Researcher: The site on PRTRC system protein B mixes greasy side chains with charged groups and exposed backbone, so a binder has to cover the first without stranding the others away from water. Our starting point is a 90-residue minibinder.

The target sequence is: MASEVDICNVALGHLGDTGNIASLYPPEGSAQAEHCARFYPMARDSLLTLHTWGFATRRVPLAQLQSDVPGWDYAYTFPTDTLTVLAVHAPNDPDPVAGGLFNPTHPYVCETNAAGNRTIYCNVPNAVMRGIFRVTSTERFTPLFTTALSWQLASMLAGPVIKGDEGRAEGKRCAQMMQAFLSQAVGHDTNQREAKPKFTPSGILARGAGIAHDG

The starting binder is: SKRAIAREINFVLFALAQASGEDPEGAMDDFEELLDELIDRVASEPGNEDLLERLEEIKERFQELREDFTLDILMDLMERIEQALIAFLS

This is the structural model for those sequences.
Amino acid sequence: MASEVDICNVALGHLGDTGNIASLYPPEGSAQAEHCARFYPMARDSLLTLHTWGFATRRVPLAQLQSDVPGWDYAYTFPTDTLTVLAVHAPNDPDPVAGGLFNPTHPYVCETNAAGNRTIYCNVPNAVMRGIFRVTSTERFTPLFTTALSWQLASMLAGPVIKGDEGRAEGKRCAQMMQAFLSQAVGHDTNQREAKPKFTPSGILARGAGIAHDG
Amino acid sequence: SKRAIAREINFVLFALAQASGEDPEGAMDDFEELLDELIDRVASEPGNEDLLERLEEIKERFQELREDFTLDILMDLMERIEQALIAFLS
């Protein structure tokens, strides 16, 4: 169970840095702690954006705004901590795995309104949004996501932590390691979210995507 | 593909982060090169006009501010790149 400080210290370790930090909020006044406090939130949030993580996906009813934009019947405010909008649904839309018509998406756009607020425009009354949300609690991260995040952060820290041209080279190496662990994390997340088959009437092997084929 | 472009946006973000070190000139050269490659890739496909506009605005702002580059400017540009990634995938 890795804390934010633990993730930062693993990232520093990827760079060969022996100066572990003890505190992130507030940073304890070391250069390493200040660099980590600066880059950690951006490293986390950008990595959360790169895939539709099961642990970060939620469906939330939207709060309606006054719509003054021609062409759209409704305007809704972004829920707090939304990173990515994946779909807009009506409240009674079928569950995508319930065996009915697979969940048709409704047209929507995400724009900044005249007041400067992020807004979802669509033609759905009482809309429900499915999206990726910021997750700050590290206990919710999967182990592979946590590892990818440590390399993501290491790639951002490499220049500030390592002097000279070596920092840029190490940053590139860390980004390659992050991509490798991201690919594994994505594969694991996809397998965990797929419905597990019992038996398929069409004669398809009962072990569905992700469970039956490894090995 | 959309996923490959998203990963390249993330690489551009990493390249820019290097400019917070003690040798920012080399890191800024690397960043600008990667950003130009990304812009060329995005421009080669129709349907990415919003992303292309955001990336070109980031490049213009970088070029205007490069001679007086500060940590605040770096963090502003990194936030703009992150917002471009979010908008592209939303």
């Amino acid at each position: 169970m890795a804390s934010e400080v633990d993730i930062c210290n693993v990232a520093l370790g990827h760079l060969g840095d022996t100066g572990n930090i003890a505190s992130l909020y507030p940073p304890e006044g070391s250069a390493q702690a200040e660099h980590c406090a600066r880059f950690y939130p951006m490293a986390r949030d950008s990595l959360l954006t790169l895939h539709t993580w099961g642990f970060a996906t939620r469906r939330v009813p939207l709060a309606q705004l006054q719509s003054d934009v021609p062409g759209w019947d409704y305007a809704y405010t972004f829920p707090t901590d939304t990173l990515t909008v994946l779909a807009v649904h009506a409240p009674n839309d079928p569950d995508p795995v319930a065996g009915g018509l697979f969940n048709p998406t409704h047209p929507y756009v995400c724009e900044t309104n005249a007041a400067g607020n992020r807004t979802i425009y669509c033609n759905v009354p009482n809309a429900v949004m499915r999206g990726i949300f910021r997750v700050t609690s590290t206990e919710r991260f999967t182990p592979l996501f946590t590892t990818a995040l440590s390399w993501q952060l290491a790639s951002m820290l490499a220049g500030p932590v390592i002097k000279g041209d070596e920092g840029r080279a190490e940053g590139k190496r860390c980004a390659q390691m992050m991509q490798a662990f991201l690919s594994q994390a994505v594969g694991h997340d996809t397998n965990q979210r797929e419905a597990k088959p019992k038996f398929t009437p069409s004669g398809i092997l009962a072990r569905g995507a992700g469970i039956a084929h490894d090995g | 593909s959309k996923r490959a472009i998203a990963r390249e946006i993330n690489f551009v973000l990493f390249a820019l982060a290097q400019a917070s070190g003690e040798d920012p000139e080399g890191a800024m050269d690397d960043f600008e090169e990667l950003l130009d490659e990304l812009i060329d890739r995005v421009a080669s496909e129709p349907g990415n006009e919003d992303l292309l506009e955001r990336l070109e605005e980031i490049k213009e702002r970088f070029q205007e501010l490069r001679e007086d580059f500060t940590l605040d400017i770096l963090m502003d540009l990194m936030e703009r790149i992150e917002q471009a990634l979010i908008a592209f995938l939303s």

Modeller: All the structures and outcomes here are computed predictions, and none is a measurement. Each candidate carries one binder substitution and is compared with the parent, the best design so far.

Researcher: Binder Leu71, in helix 4, rests against target Arg38. What is the binding outcome of leucine 71 to lysine?

Modeller: A large predicted reduction. The lysine keeps no stable contact with the target, and several contacts elsewhere shift. Leucine probably suits the hydrocarbon part of the arginine, whereas lysine brings a repelling positive charge.

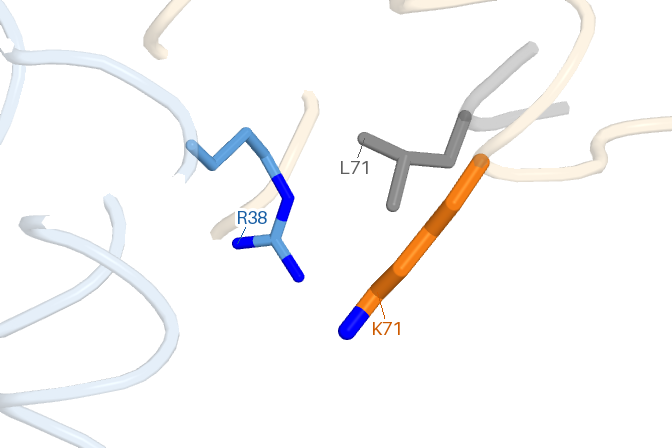
Leucine 71 to lysine beside target Arg38, with the old side chain gray, the new one orange and target residues blue. Only one of the repeated predictions is pictured each time, with dashes for its possible hydrogen bonds; the discussion ignores those that don't recur across predictions.

Researcher: Binder Ala6, in helix 1, only grazes target Leu50. Is alanine 6 to lysine better, worse or equivalent?

Modeller: A far worse binder, by prediction. The complex has no reliable modelled arrangement, so there are no new contacts to read. A long, charged side chain may fit poorly beside that leucine.

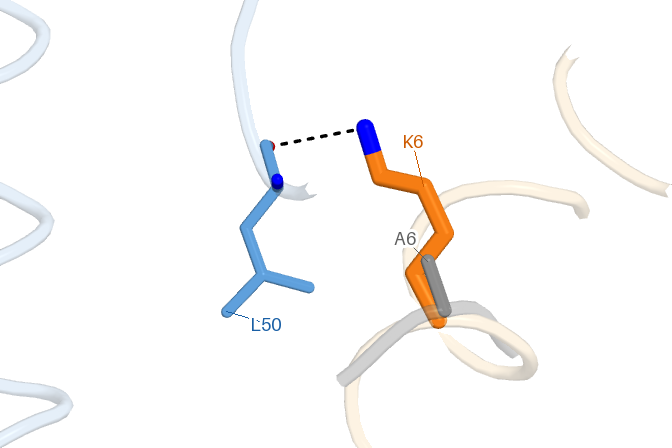
Alanine 6 to lysine beside target Leu50.

Researcher: Binder Met78, in helix 4, lies against target Phe39 and Met42. If the parent acquires methionine 78 to isoleucine, which way does binding move?

Modeller: Sharply downward, the prediction says, and the binder's placement becomes uncertain. Isoleucine is also hydrophobic, but it is shorter and branches near the backbone, so it may lack the reach and flexibility this patch needs.

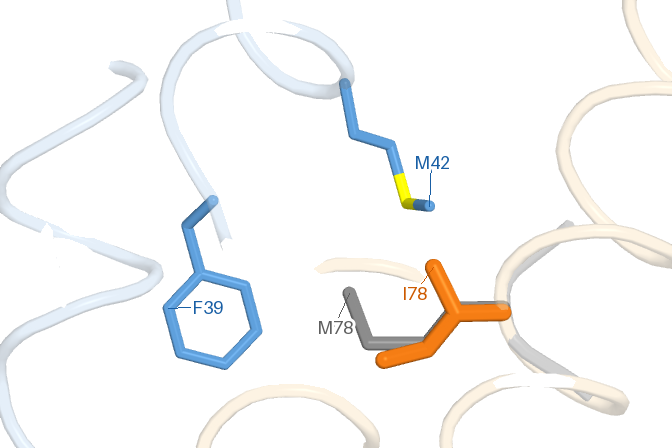
Methionine 78 to isoleucine, laid onto the parent's pose, with target Phe39 and Met42.

Researcher: Binder Ser20, in helix 1, touches target Phe39. What comes of serine 20 to isoleucine?

Modeller: A reduction in predicted binding. Isoleucine keeps that contact and adds target Pro160, while target Met42 trades binder Leu13 for Met75. The extra bulk may nudge the helices, though the contacts don't clearly explain the loss.

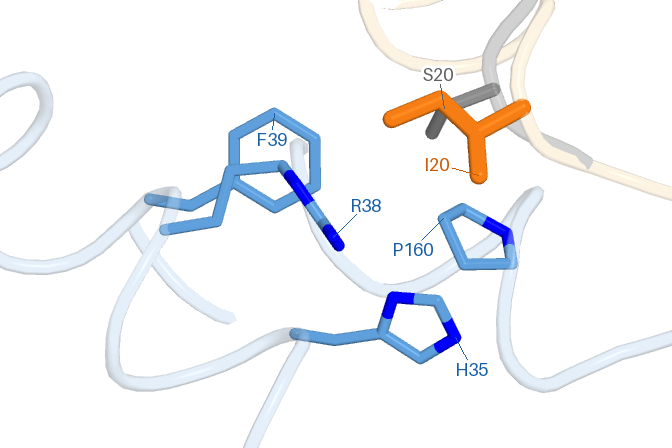
Serine 20 to isoleucine among target His35, Arg38, Phe39 and Pro160.

Researcher: Binder Met75, in helix 4, leans on target Arg38. How do you rate methionine 75 to glutamate?

Modeller: As a much worse binder in the model, with no dependable bound position. A salt bridge to the arginine looks plausible on paper, but nonpolar packing probably matters more here, and a carboxylate is costly to bury.

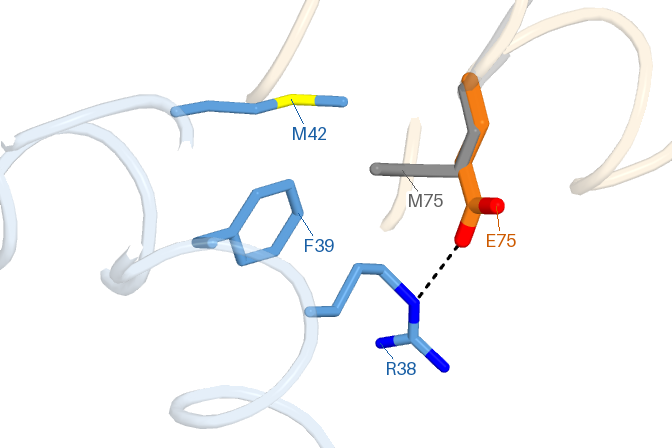
Methionine 75 to glutamate near target Arg38, Phe39 and Met42.

Researcher: Binder Ser90, at the chain's end, brushes target Leu83, Thr84, Val85 and Tyr108. Where would serine 90 to tyrosine take binding?

Modeller: Downward, as computed. Tyrosine hydrogen bonds to the backbone of target Thr49 and meets target Thr52, Thr84, Leu86 and Ile132. However, binder Leu13, Leu85 and Ile86 each lose a contact, so accommodating the ring may cost more than it returns.

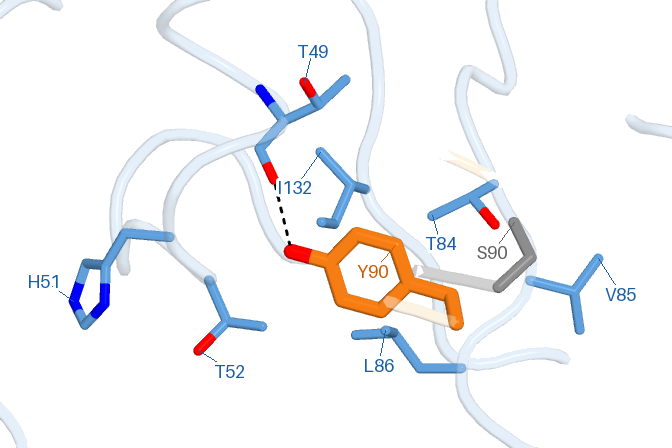
Serine 90 to tyrosine with target Thr49, Thr52, Thr84, Leu86 and Ile132.

Researcher: Binder Glu22, in the loop after helix 1, sits against target Lys163. What is the outcome of glutamate 22 to aspartate?

Modeller: A predicted improvement, so this candidate becomes the parent. Aspartate keeps the lysine contact and adds a hydrogen bond to the backbone of target Gly164. Being one carbon shorter, it probably holds the same charge in a better position for that target loop.

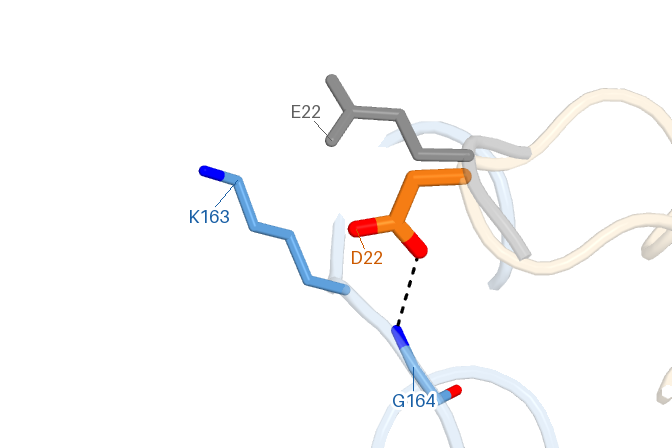
Glutamate 22 to aspartate beside target Lys163 and Gly164.

Researcher: Binder Ile86, in helix 4, contacts target Leu83. Does isoleucine 86 to proline give a better, worse or equivalent binder?

Modeller: A far worse one is predicted. Proline touches target Thr84 instead, and binder Leu13 and Leu85 lose contacts. Proline lacks the backbone hydrogen that helical bonding requires, so it probably distorts the end of the helix.

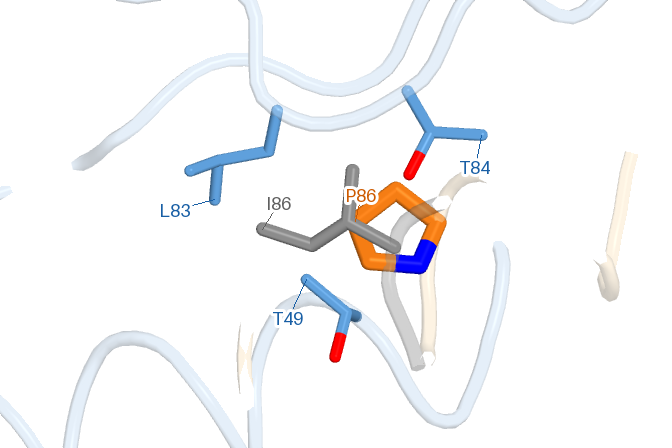
Isoleucine 86 to proline near target Thr49, Leu83 and Thr84.

Researcher: Binder Asp22 touches target Lys163 and bonds to the backbone of target Gly164. Suppose the parent takes aspartate 22 to histidine: which way does binding go?

Modeller: Steeply downward, by prediction, and no trustworthy arrangement emerges. Histidine is bulkier and gives up the negative charge that both aspartate and glutamate offer, which likely matters near target Lys163 and Arg168.

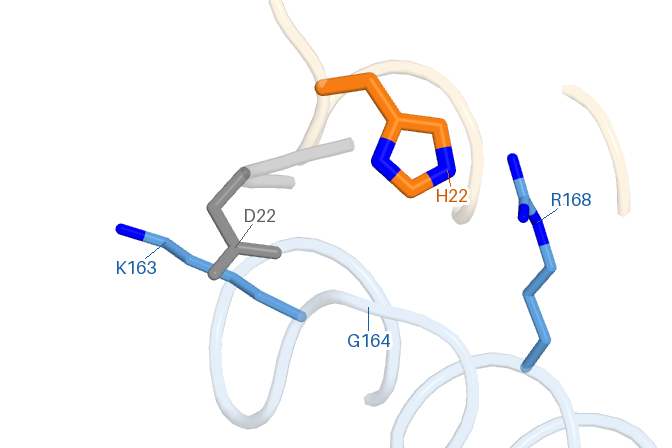
Aspartate 22 to histidine with target Lys163, Gly164 and Arg168.

Researcher: Binder Glu82, in helix 4, hydrogen bonds to the backbone of target Ser46 and lies near the like charge of target Asp45. What follows from glutamate 82 to serine?

Modeller: A reduction in modelled binding. Serine makes no lasting contact with the target. Removing the charge repulsion is apparently not enough when the replacement is too short to reach the surface.

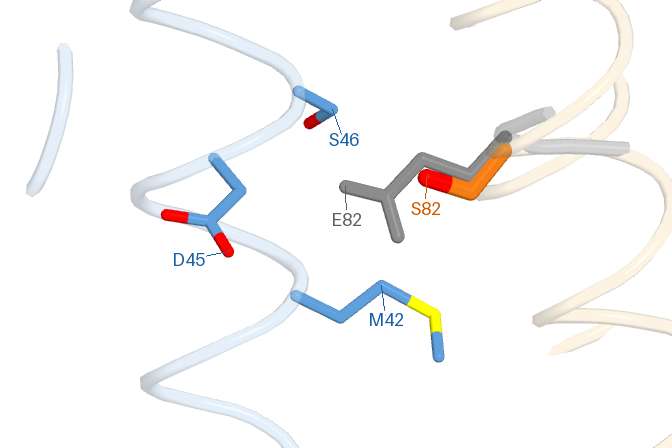
Glutamate 82 to serine near target Met42, Asp45 and Ser46.

Researcher: Binder Leu85, in helix 4, nestles against target Thr49 and Leu50. What is your evaluation of leucine 85 to histidine?

Modeller: A much worse predicted binder, which the model cannot place with confidence. A flat, polar ring is probably a poor substitute for leucine on this largely nonpolar stretch of target helix.

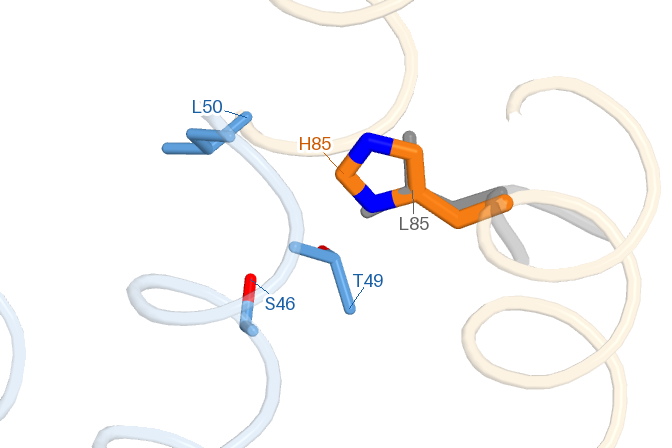
Leucine 85 to histidine beside target Ser46, Thr49 and Leu50.

Researcher: The parent still has Glu82, near target Asp45 and bonded to target Ser46. Which direction would binding take with glutamate 82 to leucine?

Modeller: Upward, in the prediction, and this becomes the parent, keeping Asp22. Leucine lies against target Met42, Asp45 and Ser46, and binder Ser20 picks up target Phe39. Serine and leucine both remove the repulsion, but only leucine supplies packing in place of the lost hydrogen bond, which probably explains the difference.

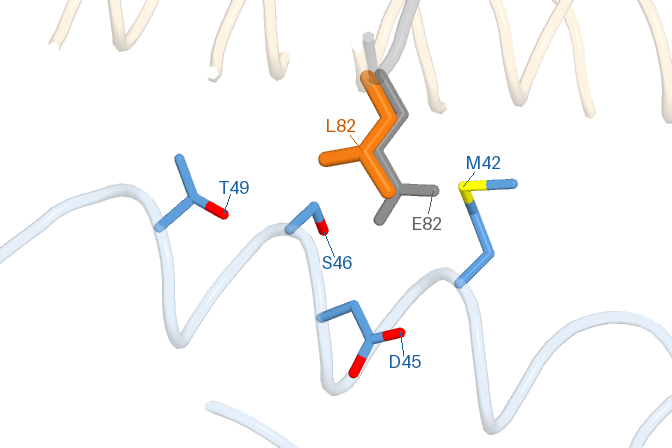
Glutamate 82 to leucine with target Met42, Asp45, Ser46 and Thr49.

Researcher: Binder Gly21, at the end of helix 1, skims target Gly159 and Pro160. What does glycine 21 to tryptophan do to binding?

Modeller: A large reduction is predicted. The ring reaches target His35, Pro160 and Lys163, but binder Ala17 leaves target Phe39, and binder Asp23 loses its salt bridge to target Arg168. Glycine may allow a close approach, or a backbone turn, that tryptophan cannot.

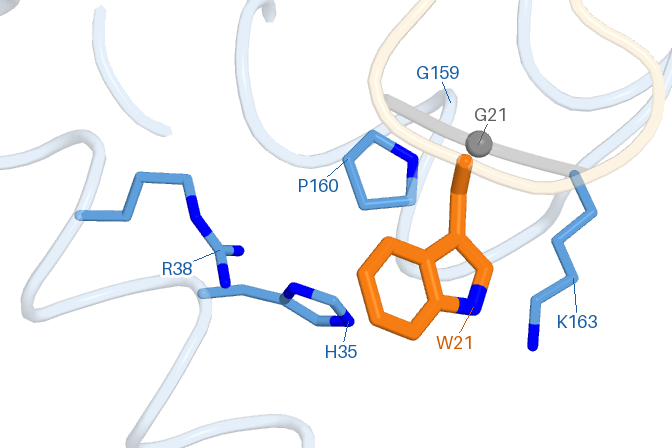
Glycine 21 to tryptophan among target His35, Gly159, Pro160 and Lys163.

Researcher: In this parent, Met78 touches target Phe39, Met42 and Met156. Is methionine 78 to leucine better, worse or equivalent?

Modeller: Worse, as modelled. Leucine retains target Phe39 and Met42 but misses Met156, and binder Leu82 loses target Met42. Together with the isoleucine candidate, this suggests that the position favors a long, unbranched side chain.

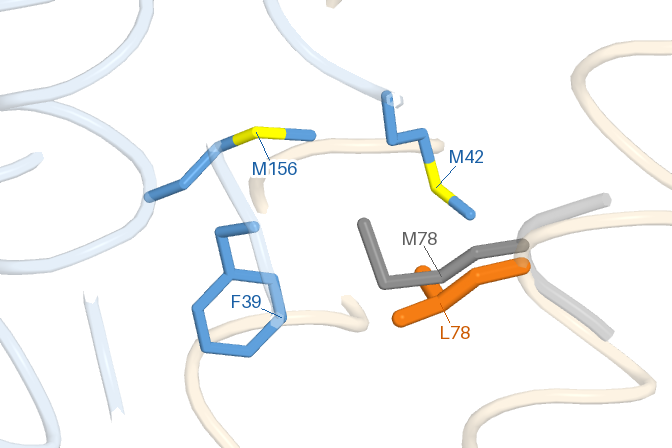
Methionine 78 to leucine beside target Phe39, Met42 and Met156.

Researcher: Binder Asp30, in helix 2, forms a salt bridge with target Arg168. If the parent acquires aspartate 30 to asparagine, where does binding move?

Modeller: Probably nowhere: the prediction stays about flat, and the parent is retained. Asparagine has no persistent target contact. The bridge seems to contribute little, perhaps because water competes for both charges.

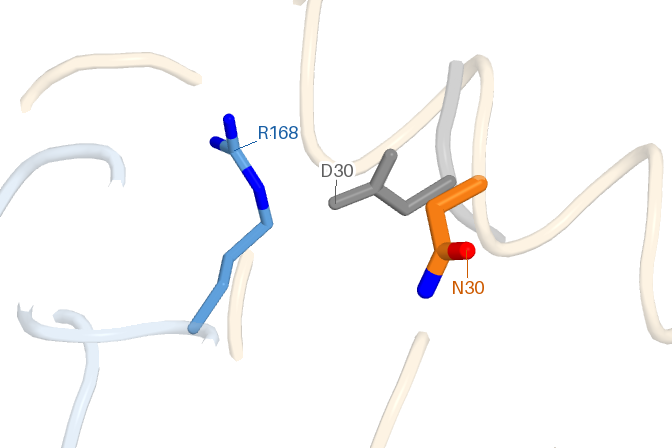
Aspartate 30 to asparagine near target Arg168.

Researcher: Binder Phe14, in helix 1, lies across target Ser155, Gly171, Lys172 and Ala175. What is the binding outcome of phenylalanine 14 to threonine?

Modeller: A predicted improvement, and it is carried forward. Threonine stays against target Ser155 and hydrogen bonds to target Gln152, while binder Ser90 gains contact with target Val85. A small side chain with a hydroxyl may match these polar neighbors better than a large ring does.

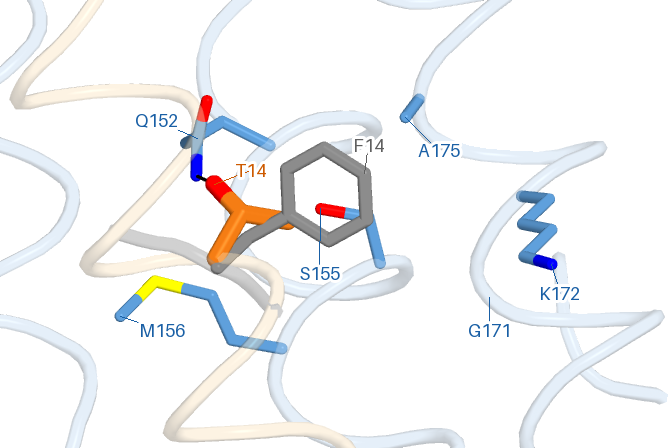
Phenylalanine 14 to threonine with target Gln152, Ser155, Gly171, Lys172 and Ala175.

Researcher: Which design is best overall?

Modeller: The one combining glutamate 22 to aspartate, glutamate 82 to leucine and phenylalanine 14 to threonine. It is predicted to bind far better than the starting design, and its interface is modelled with confidence.

Its sequence is: SKRAIAREINFVLTALAQASGDDPEGAMDDFEELLDELIDRVASEPGNEDLLERLEEIKERFQELREDFTLDILMDLMERILQALIAFLS

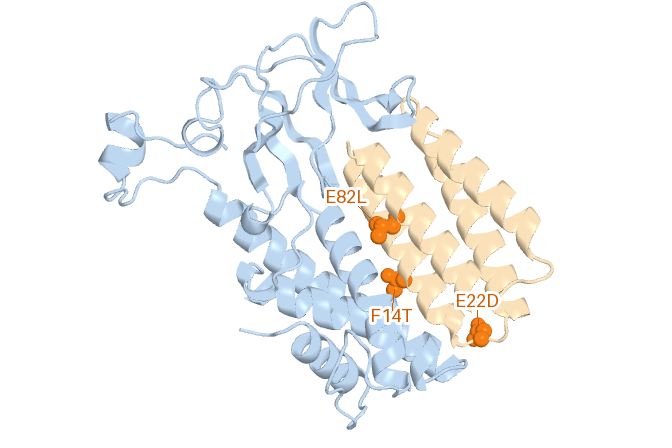
The whole final complex, with the target pale blue, the binder pale orange and the side chains that differ from the start as orange spheres.

Researcher: So what does this target want from a binder?

Modeller: The predictions favor a nonpolar face on binder helix 4. Leu71 and Met75 cover target Arg38, while Met78 and Leu82 meet target Met42. Farther along, binder Leu85, Ile86 and Leu89 rest on target Thr49, Leu83 and Thr84. Shape matters too: position 78 does best with flexible methionine, and position 82 with an uncharged side chain long enough to pack.

On helix 1, they favor polar partners for the target's polar groups. Binder Asn10 and Thr14 hydrogen bond to target Gln152, and binder Gln18 bonds to target backbone, although only position 14 is varied among these. Binder position 22 prefers a short acid, and in the final model Asp22 forms a salt bridge with target Arg168. The bridge from binder Asp30 to that arginine appears dispensable.

The predictions argue against charge at binder positions 71 and 75, histidine at 22 or 85, and proline within helix 4. They also disfavor the larger side chains tried at 6, 20, 21 and 90, even where these touch more of the target.